The starting design is a 67-residue minibinder whose two helices lie against a beta-lactamase-inhibitor-like, PepSY-like domain-containing protein from Cytophagales. All structures and binding outcomes here are computed, and none is measured.

Target: MSSVRILFFASLCCYMLQACQTRTTTDATAVDSTRIGSTDAPPTAVQLTDRLTNLGLTTDSDWRGISLGDAFSTVKGKEKGEPFESDAEHAGYTVEFSNLESADVLYYQTNQNVSAIDADLYLNTKQSAEAHQTDLRAYFTSRYGMPKPANGGLSWSASGKTVTLRDVSKGKDYGLKISIVGGEFRGR

Starting binder: DDDEEDDEELLRYRANFQNQMLELYEYLLKNAGPEEAERIIAEFLANYREQWKEYRKEKKAEKAARQ

Structure prediction before any mutation:
């Protein structure tokens, strides 16, 4: 990579300090009150918000159109771009979303089938992290039932899977970590 | 412990890049218009993807050396 691109990147940091001080927008914080009222009419389907749809989540896959047990070769067709890492056991993809937020998704294989999925969400604000976490809790609960507390997060165990969701934010760095693993998993 | 510290370091690295990119994009929208902003952001994202591959490789090697 050319050093000019690196220098251009660094020089714009000074401009960004100025812009950061003016970036005070109000995010909606009333999500929990509407959630309670909305669920009195029992939903018959998976709770999938527009926010989670923008992440590529669906009502009928484990993550972004891919499920444990799928042929691993289909991951390349579902994820776009080149993986940032790939070996005999896994492939990792970066996905960019709205507001320049992103995720890294690692797909693991056993006997050529997807056996685990790890997703790291990199979010730009506390409000975005809280909103994604709220939406993901509802989504996983509607699919897998009530969670149990886990160290630093929540865990769902159902249908031979364990799904975990953790808030891993530190200071001003906001992140969520999702893991989807099978308890016992064999290839076809 | 080491996994938690590794996770915090990765988060900081990625969060710093994303915050800089968001502010650059907003600056470019105001000063260069949406077409130029998209072009420049795409170029920076492509450069970052290469840096991310190298960074991940280094961190995997450091983790392996600790075992």
């Amino acid at each position: 990579m050319s050093s000019v691109r690196i220098l251009f990147f660094a020089s714009l940091c000074c401009y960004m300090l100025q812009a950061c001080q003016t970036r005070t927008t109000t995010d909606a914080t009333a999500v929990d009150s509407t959630r309670i009222g909305s669920t009195d009419a029992p939903p018959t389907a998976v709770q999938l918000t527009d926010r989670l749809t923008n992440l590529g989540l669906t009502t009928d896959s484990d993550w972004r159109g891919i499920s444990l047990g799928d042929a691993f070769s289909t991951v390349k067709g579902k994820e776009k771009g080149e993986p940032f890492e790939s070996d005999a056991e896994h492939a990792g993809y970066t996905v960019e979303f709205s507001n320049l937020e992103s995720a890294d998704v690692l797909y693991y294989q056993t006997n050529q089938n997807v056996s685990a999925i790890d997703a790291d969400l990199y979010l730009n604000t506390k409000q975005s992290a809280e909103a994604h976490q709220t939406d993901l809790r509802a989504y996983f609960t509607s699919r897998y039932g009530m969670p149990k507390p886990a160290n630093g997060g929540l865990s769902w165990s159902a249908s031979g899977k364990t799904v975990t969701l953790r808030d891993v934010s530190k200071g001003k760095d906001y992140g969520l970590k999702i893991s989807i693993v099978g308890g016992e998993f064999r290839g076809r | 412990d080491d996994d938690e510290e590794d996770d915090e370091e990765l988060l900081r690295y990625r969060a710093n890049f994303q915050n800089q990119m968001l502010e650059l994009y907003e600056y470019l929208l105001k000063n260069a218009g949406p077409e130029e902003a998209e072009r420049i952001i795409a170029e920076f994202l492509a450069n970052y993807r290469e840096q991310w591959k190298e960074y991940r490789k280094e961190k995997k090697a450091e983790k392996a050396a600790r075992q």

Helix 1 runs past the target's Leu100, Ser102, Asp104 and Tyr122 and meets a loop carrying Lys170 and Asp173. Helix 2 rests on the target's Phe84 and forms salt bridges with its Glu85 and Glu96. Each round mutates the incumbent, the best design so far.

## Round 1: R56K

Q: The binder's Arg56 packs on the target's Phe84 and pairs with Glu85. What does R56K do?

A: Computed binding falls sharply, so the starting design stays. The variant has no reliable pose to inspect. Lysine keeps the charge, which suggests that arginine's reach or its flat guanidinium group matters here.

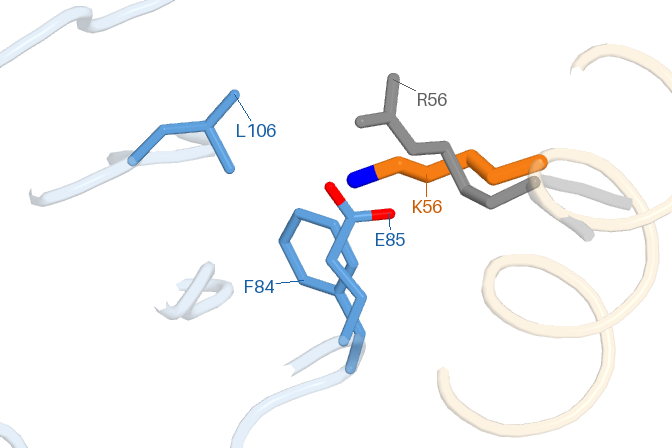
R56K on the earlier pose near Phe84 and Glu85, with the old side chain gray, the new one orange and target residues blue. In every panel, a dashed line is a polar contact in that particular model; the discussion ignores those that don't recur across predictions.

## Round 2: L11F

Q: Leu11 in helix 1 touches the target's Tyr122, Ser169 and Asp173. How does L11F fare?

A: The variant is far more likely to bind, by the model, and becomes the incumbent. Phe11 packs on the target's Tyr122, Val168 and Gly175, and as the pose shifts, the binder's Ala15 also reaches Tyr122. A broad ring probably covers this largely nonpolar patch better than leucine.

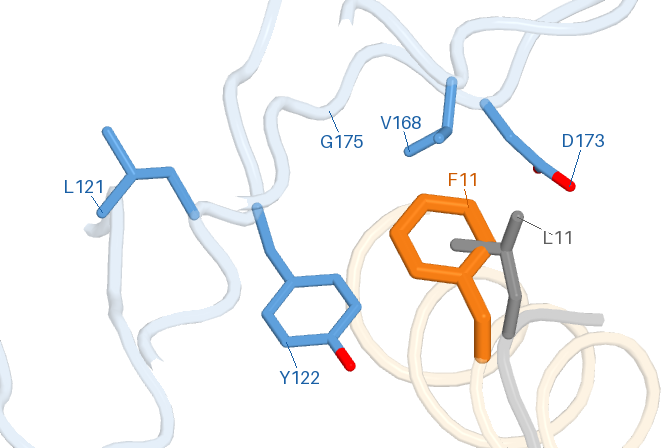
L11F near the target's Tyr122, Val168 and Gly175, with the old binder laid onto the new pose.

## Round 3: D3E/F11Y/E23D

Q: The binder's Asp3 has no steady contact, Phe11 sits on the Tyr122 patch, and Glu23 grazes the target's Lys172. What comes of D3E/F11Y/E23D?

A: Computed binding goes up, and all three mutations carry forward. Tyr11 packs on the target's Asp120, Tyr122, Val168 and Lys177 and hydrogen-bonds to the Leu121 backbone. Asp23 forms a salt bridge with Lys172, while Glu3 stays free. The added hydroxyl plausibly anchors the ring, but the credit cannot be divided.

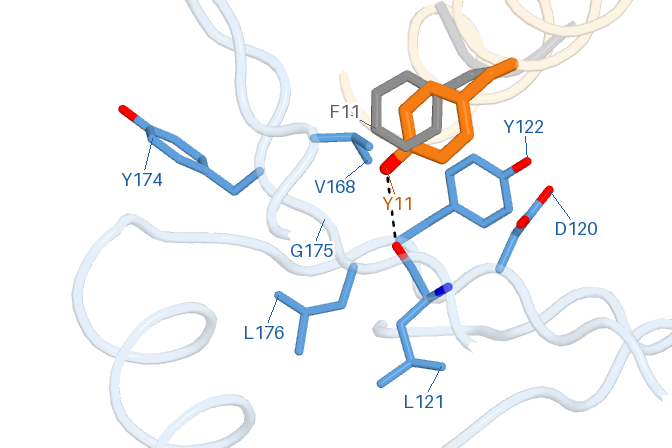
F11Y among the target's Asp120, Leu121, Tyr122 and Val168.

## Round 4: Q18H

Q: The binder's Gln18 packs on the target's Tyr122 and hydrogen-bonds to Ser102, Asn124 and the Leu100 backbone. What happens with Q18H?

A: By the model, this design is more likely to bind, and it takes over as incumbent. In a shifted pose, His18 keeps the Tyr122 contact and the Asn124 bond, gives up the other bonds and packs on Glu101. A compact polar ring may fit well enough to outweigh the lost hydrogen bonds.

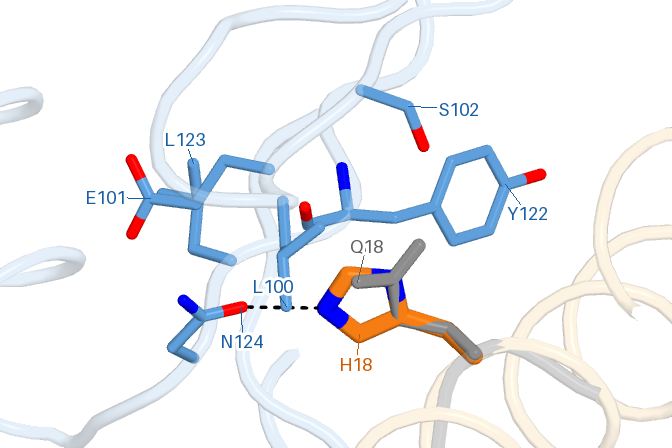
Q18H beside the target's Glu101, Tyr122 and Asn124.

## Round 5: M21R/E38D/I41V

Q: The binder's Met21 packs on the target's Leu100, Ile41 just brushes it, and Glu38 has no steady partner. What does M21R/E38D/I41V do?

A: Computed binding is about the same, and the incumbent stays. Arg21 forms a salt bridge with the target's Glu96, while Asp38 and Val41 make no lasting contact. The new charge pair may simply offset the lost packing on Leu100.

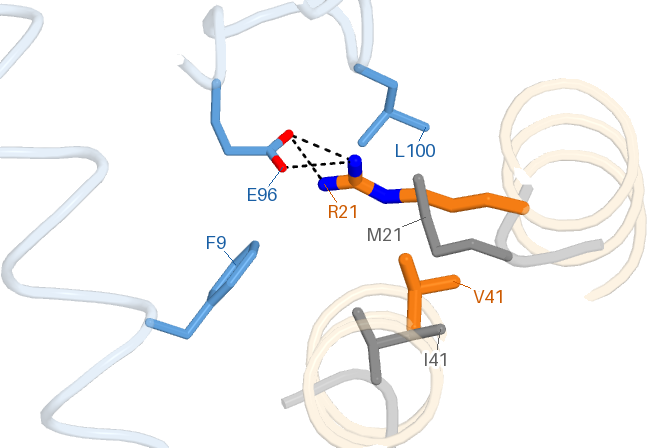
M21R and I41V near the target's Glu96 and Leu100.

## Round 6: H18Q/M21P/Q51L

Q: The binder's His18 meets the target's Glu101, Tyr122 and Asn124, Met21 lies on Leu100, and Gln51 is free. How does H18Q/M21P/Q51L fare?

A: This variant is much less likely to bind, by the model, and is dropped. Gln18 recovers its former hydrogen bonds, Pro21 and Leu51 hold no steady contact, and Tyr11 loses its bond to the target's Leu121. Undoing round 4 probably costs something, and proline may also distort helix 1.

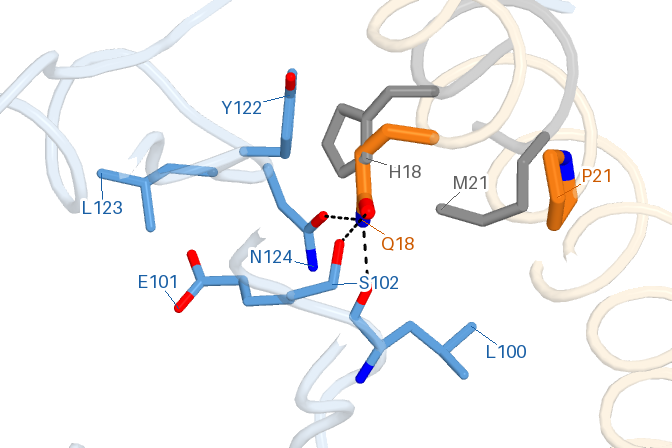
H18Q and M21P near the target's Leu100, Ser102, Tyr122 and Asn124.

## Round 7: P34Q

Q: Pro34 in helix 2 has no steady contact with the target. What does P34Q do?

A: Computed binding holds level, so Pro34 stays. The pose shifts, but Gln34 finds no partner either, which likely explains the tie.

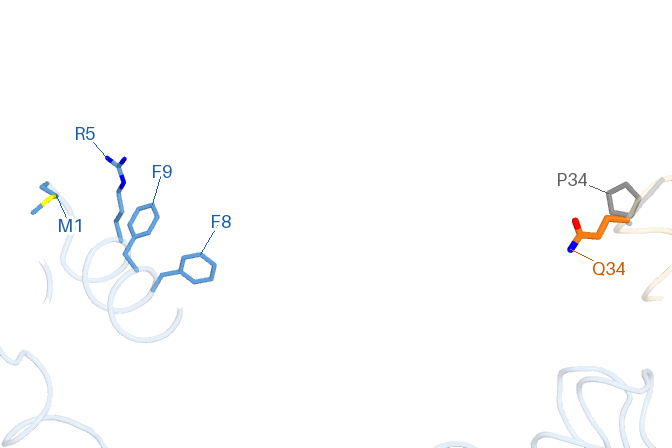
P34Q near the target's Met1, Arg5, Phe8 and Phe9.

## Round 8: H18M

Q: The binder's His18 packs on the target's Glu101 and Tyr122 and bonds to Asn124. What follows from H18M?

A: Computed binding drops steeply, and histidine stays. Met18 only grazes the target's Leu100, Ser102 and Tyr122, and in the shifted pose Tyr11 stops packing on Lys177. Methionine offers neither a ring nor a good hydrogen-bonding group, and this site appears to value both.

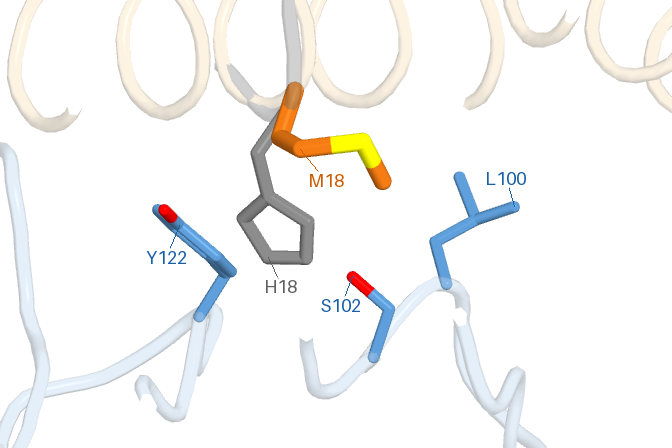
H18M near the target's Leu100, Ser102 and Tyr122, with the old binder laid onto the new pose.

## Round 9: A15F/M21E/W52Y

Q: The binder's Ala15 touches the target's Tyr122 and Asp173, Met21 touches Leu100, and Trp52 packs on Phe84 and bonds to Asp104. What comes of A15F/M21E/W52Y?

A: The design is less likely to bind, by the model, and is set aside. Phe15 extends to the target's Tyr174 and Gly175, and Tyr52 keeps tryptophan's partners. Glu21 still touches Leu100 but lies close to the like-charged Glu96. The pose shifts, breaking the Tyr11 bond to Leu121 and the binder's Asp7 salt bridge with Lys177. Repulsion or extra bulk could be responsible, but neither is tested alone.

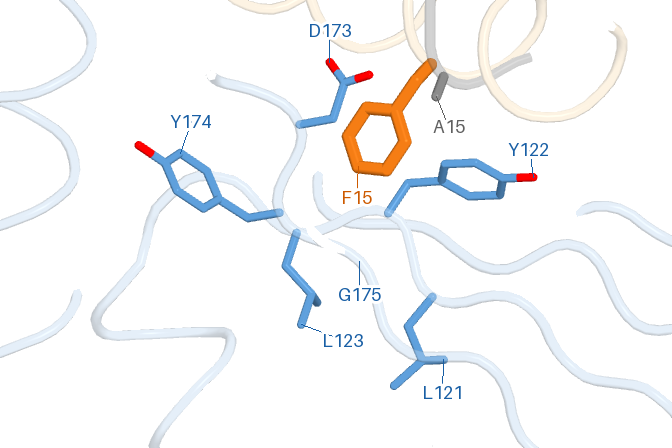
A15F beside the target's Tyr122, Asp173, Tyr174 and Gly175.

## Round 10: E58R

Q: Glu58 in helix 2 has no lasting target contact. What does the charge reversal E58R do?

A: There is no real change in computed binding, and the incumbent remains. Arg58 is also unpaired, probably too far from the target for its charge to matter.

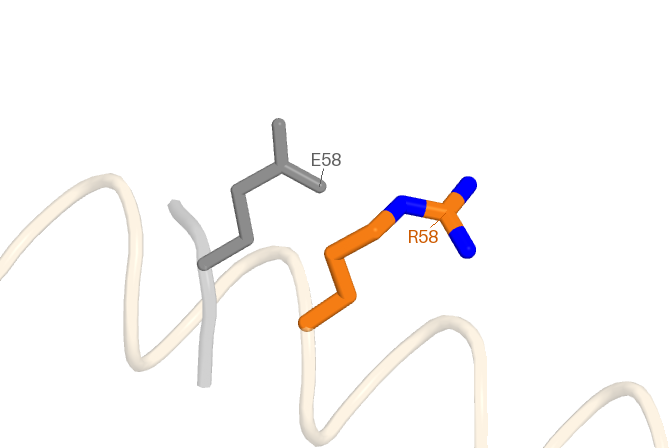
E58R, with no target residue close enough to draw.

## Round 11: R14K

Q: The binder's Arg14 pairs with the target's Asp104, hydrogen-bonds to Ser102 and packs on Tyr122. How does R14K fare?

A: The variant is about as likely to bind, by the model, and Arg14 stays. Lys14 loses the Ser102 bond but keeps the salt bridge and the Tyr122 packing. A positive charge on a long chain seems sufficient here, unlike at position 56.

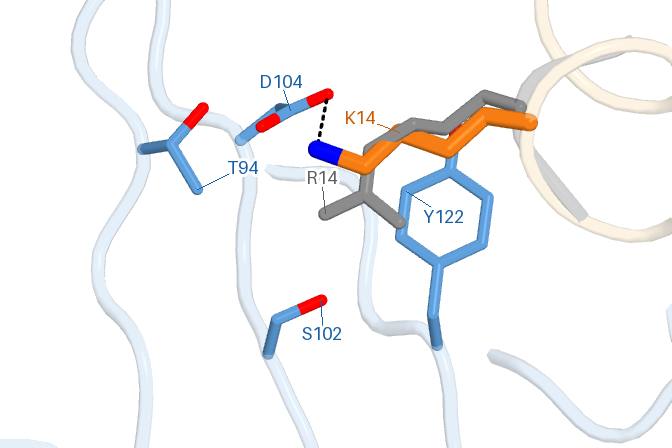
R14K near the target's Ser102, Asp104 and Tyr122.

## Round 12: L29Y

Q: Leu29 in helix 1 has no steady target partner. What happens with L29Y?

A: Computed binding hardly moves, and the mutation is not kept. Tyr29 makes no lasting contact, so the ring presumably has nothing to contribute.

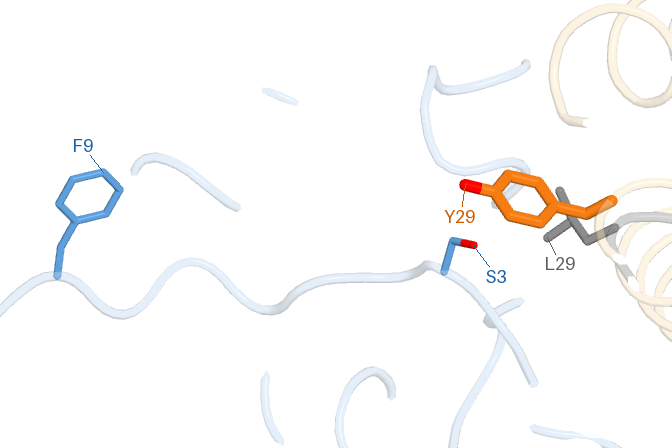
L29Y near the target's Ser3 and Phe9.

## Round 13: H18R

Q: The binder's His18 sits against the target's Glu101 and Tyr122, bonded to Asn124. What does H18R do?

A: Computed binding goes down, leaving His18 in place. Arg18 bonds to Asn124 and the backbones of Leu100 and Tyr122, and packs on the latter two, but the pose shifts and the Glu101 contact disappears. As with glutamine, extra hydrogen bonds apparently do not replace the fit of histidine's ring.

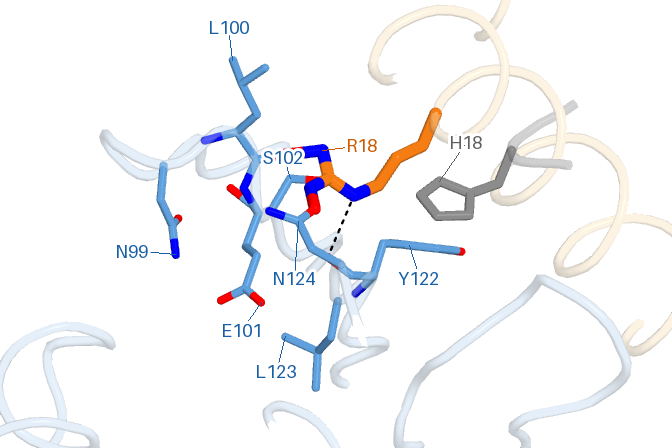
H18R among the target's Leu100, Glu101, Tyr122 and Asn124.

## Round 14: P34R

Q: The binder's Pro34 holds no steady contact. What comes of P34R?

A: By the model, the likelihood of binding is essentially unchanged, and proline stays. Despite a pose shift, Arg34 remains unpaired like Gln34, suggesting that this position matters little to the interface.

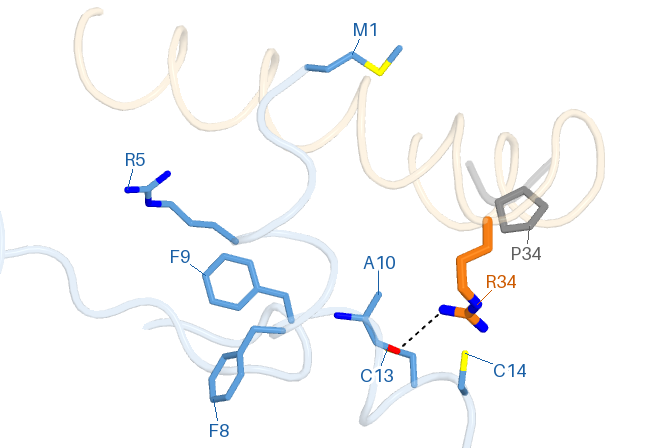
P34R near the target's Arg5, Phe8, Phe9 and Cys13.

## Round 15: E8D

Q: In the incumbent, Glu8 only brushes the target's Lys170. How does E8D fare?

A: Computed binding stays where it was, and Glu8 is retained. The shorter Asp8 has no steady contact, so the touch on Lys170 probably contributes little.

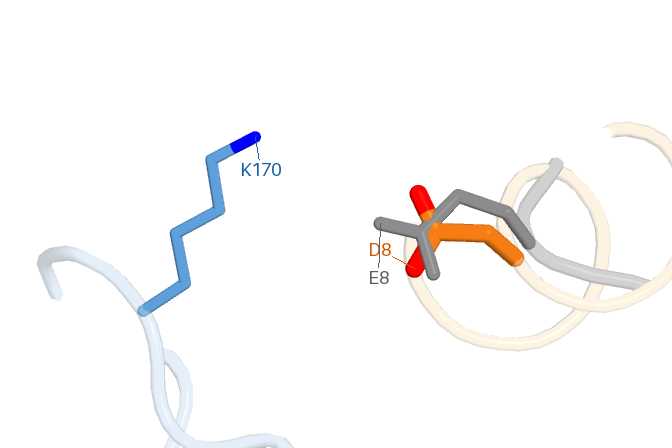
E8D near the target's Lys170.

## Round 16: L45V

Q: Leu45 in helix 2 grazes the target's Glu96. What does L45V do?

A: The two designs are about equally likely to bind, by the model, so the incumbent holds. Val45 grazes Glu96 too, and such marginal contact seems indifferent to a slightly smaller side chain.

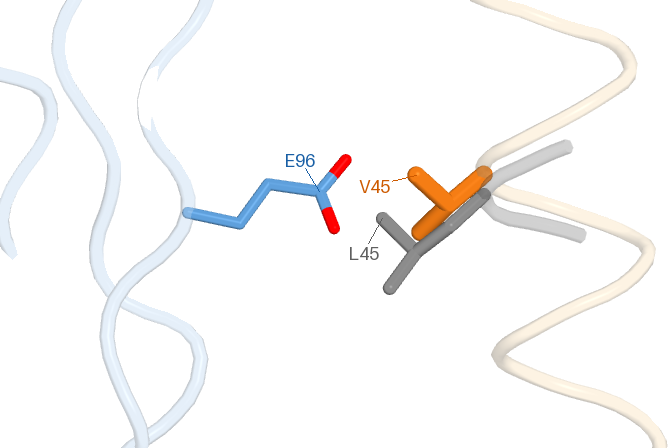
L45V near the target's Glu96.

## Round 17: Y11H/R14P/L45S

Q: The binder's Tyr11 lies on the target's Tyr122 patch and bonds to Leu121, Arg14 pairs with Asp104, and Leu45 brushes Glu96. What follows from Y11H/R14P/L45S?

A: Computed binding plunges, and the variant is discarded. No dependable pose emerges. A smaller ring at 11, the lost charge at 14 and a proline within helix 1 are all plausible causes that this round cannot separate.

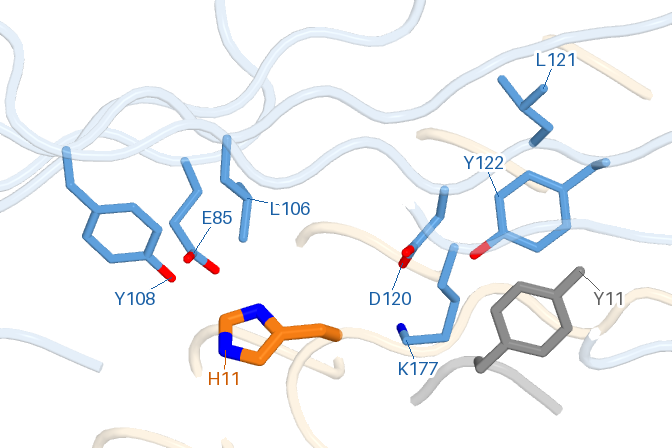
Y11H on the earlier pose, near the target's Asp120, Leu121, Tyr122 and Lys177.

## Round 18: R14Y

Q: The binder's Arg14 contacts the target's Ser102, Asp104 and Tyr122. What happens with R14Y?

A: The variant is far less likely to bind, by the model, and Arg14 stays. There is no trustworthy pose to read. Since lysine is tolerated, the likely problem is losing the salt bridge with Asp104, though the rigid ring may also fit poorly.

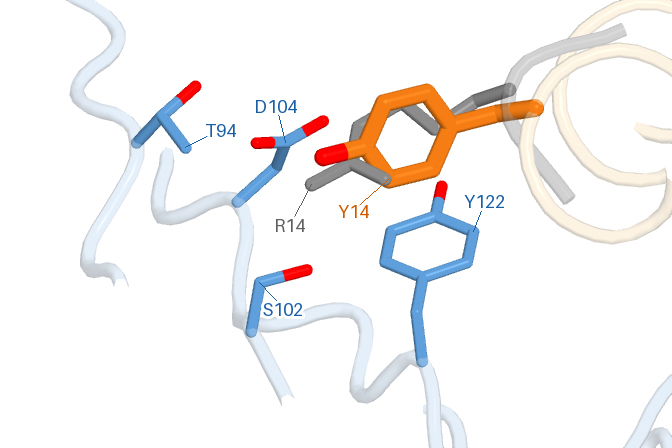
R14Y on the earlier pose, near the target's Ser102, Asp104 and Tyr122.

## The resulting design

The best design overall comes from round 4 and carries D3E/L11Y/Q18H/E23D relative to the start. Its computed binding is far higher, and its interface is predicted with confidence.

Final binder: DDEEEDDEELYRYRANFHNQMLDLYEYLLKNAGPEEAERIIAEFLANYREQWKEYRKEKKAEKAARQ

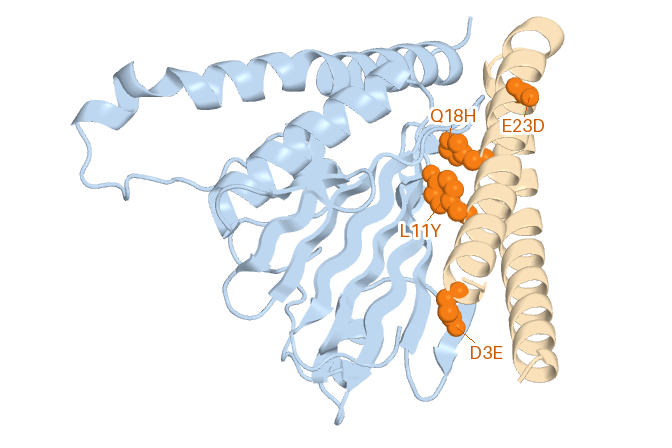
The whole final complex, with the target pale blue, the binder pale orange and side chains that differ from the start as orange spheres.

## What this target wants

The predictions favor a helix 1 organized around the target's Tyr122. Binder position 11 does best with a large aromatic ring against Tyr122 and Val168, and tyrosine there also bonds to the Leu121 backbone. Position 14 needs a positive charge for Asp104, from arginine or lysine. At 18, beside Glu101 and Asn124, histidine beats glutamine, arginine and methionine.

On helix 2, the predictions favor arginine at 56, against the target's Phe84 and Glu85. The binder's Trp52 and Lys53 also cover Phe84, while Met21, Leu22 and Tyr25 cover Leu100, though none of these is tested alone. The substitutions tried at peripheral positions 8, 29, 34, 45 and 58 make little difference by themselves.

The modelled outcomes argue against lysine at 56, tyrosine at 14, and methionine or arginine at 18. With less certainty, since they appear only in combinations, they also discourage proline within helix 1, a bulky residue at 15, and an acid at 21 near the target's Glu96.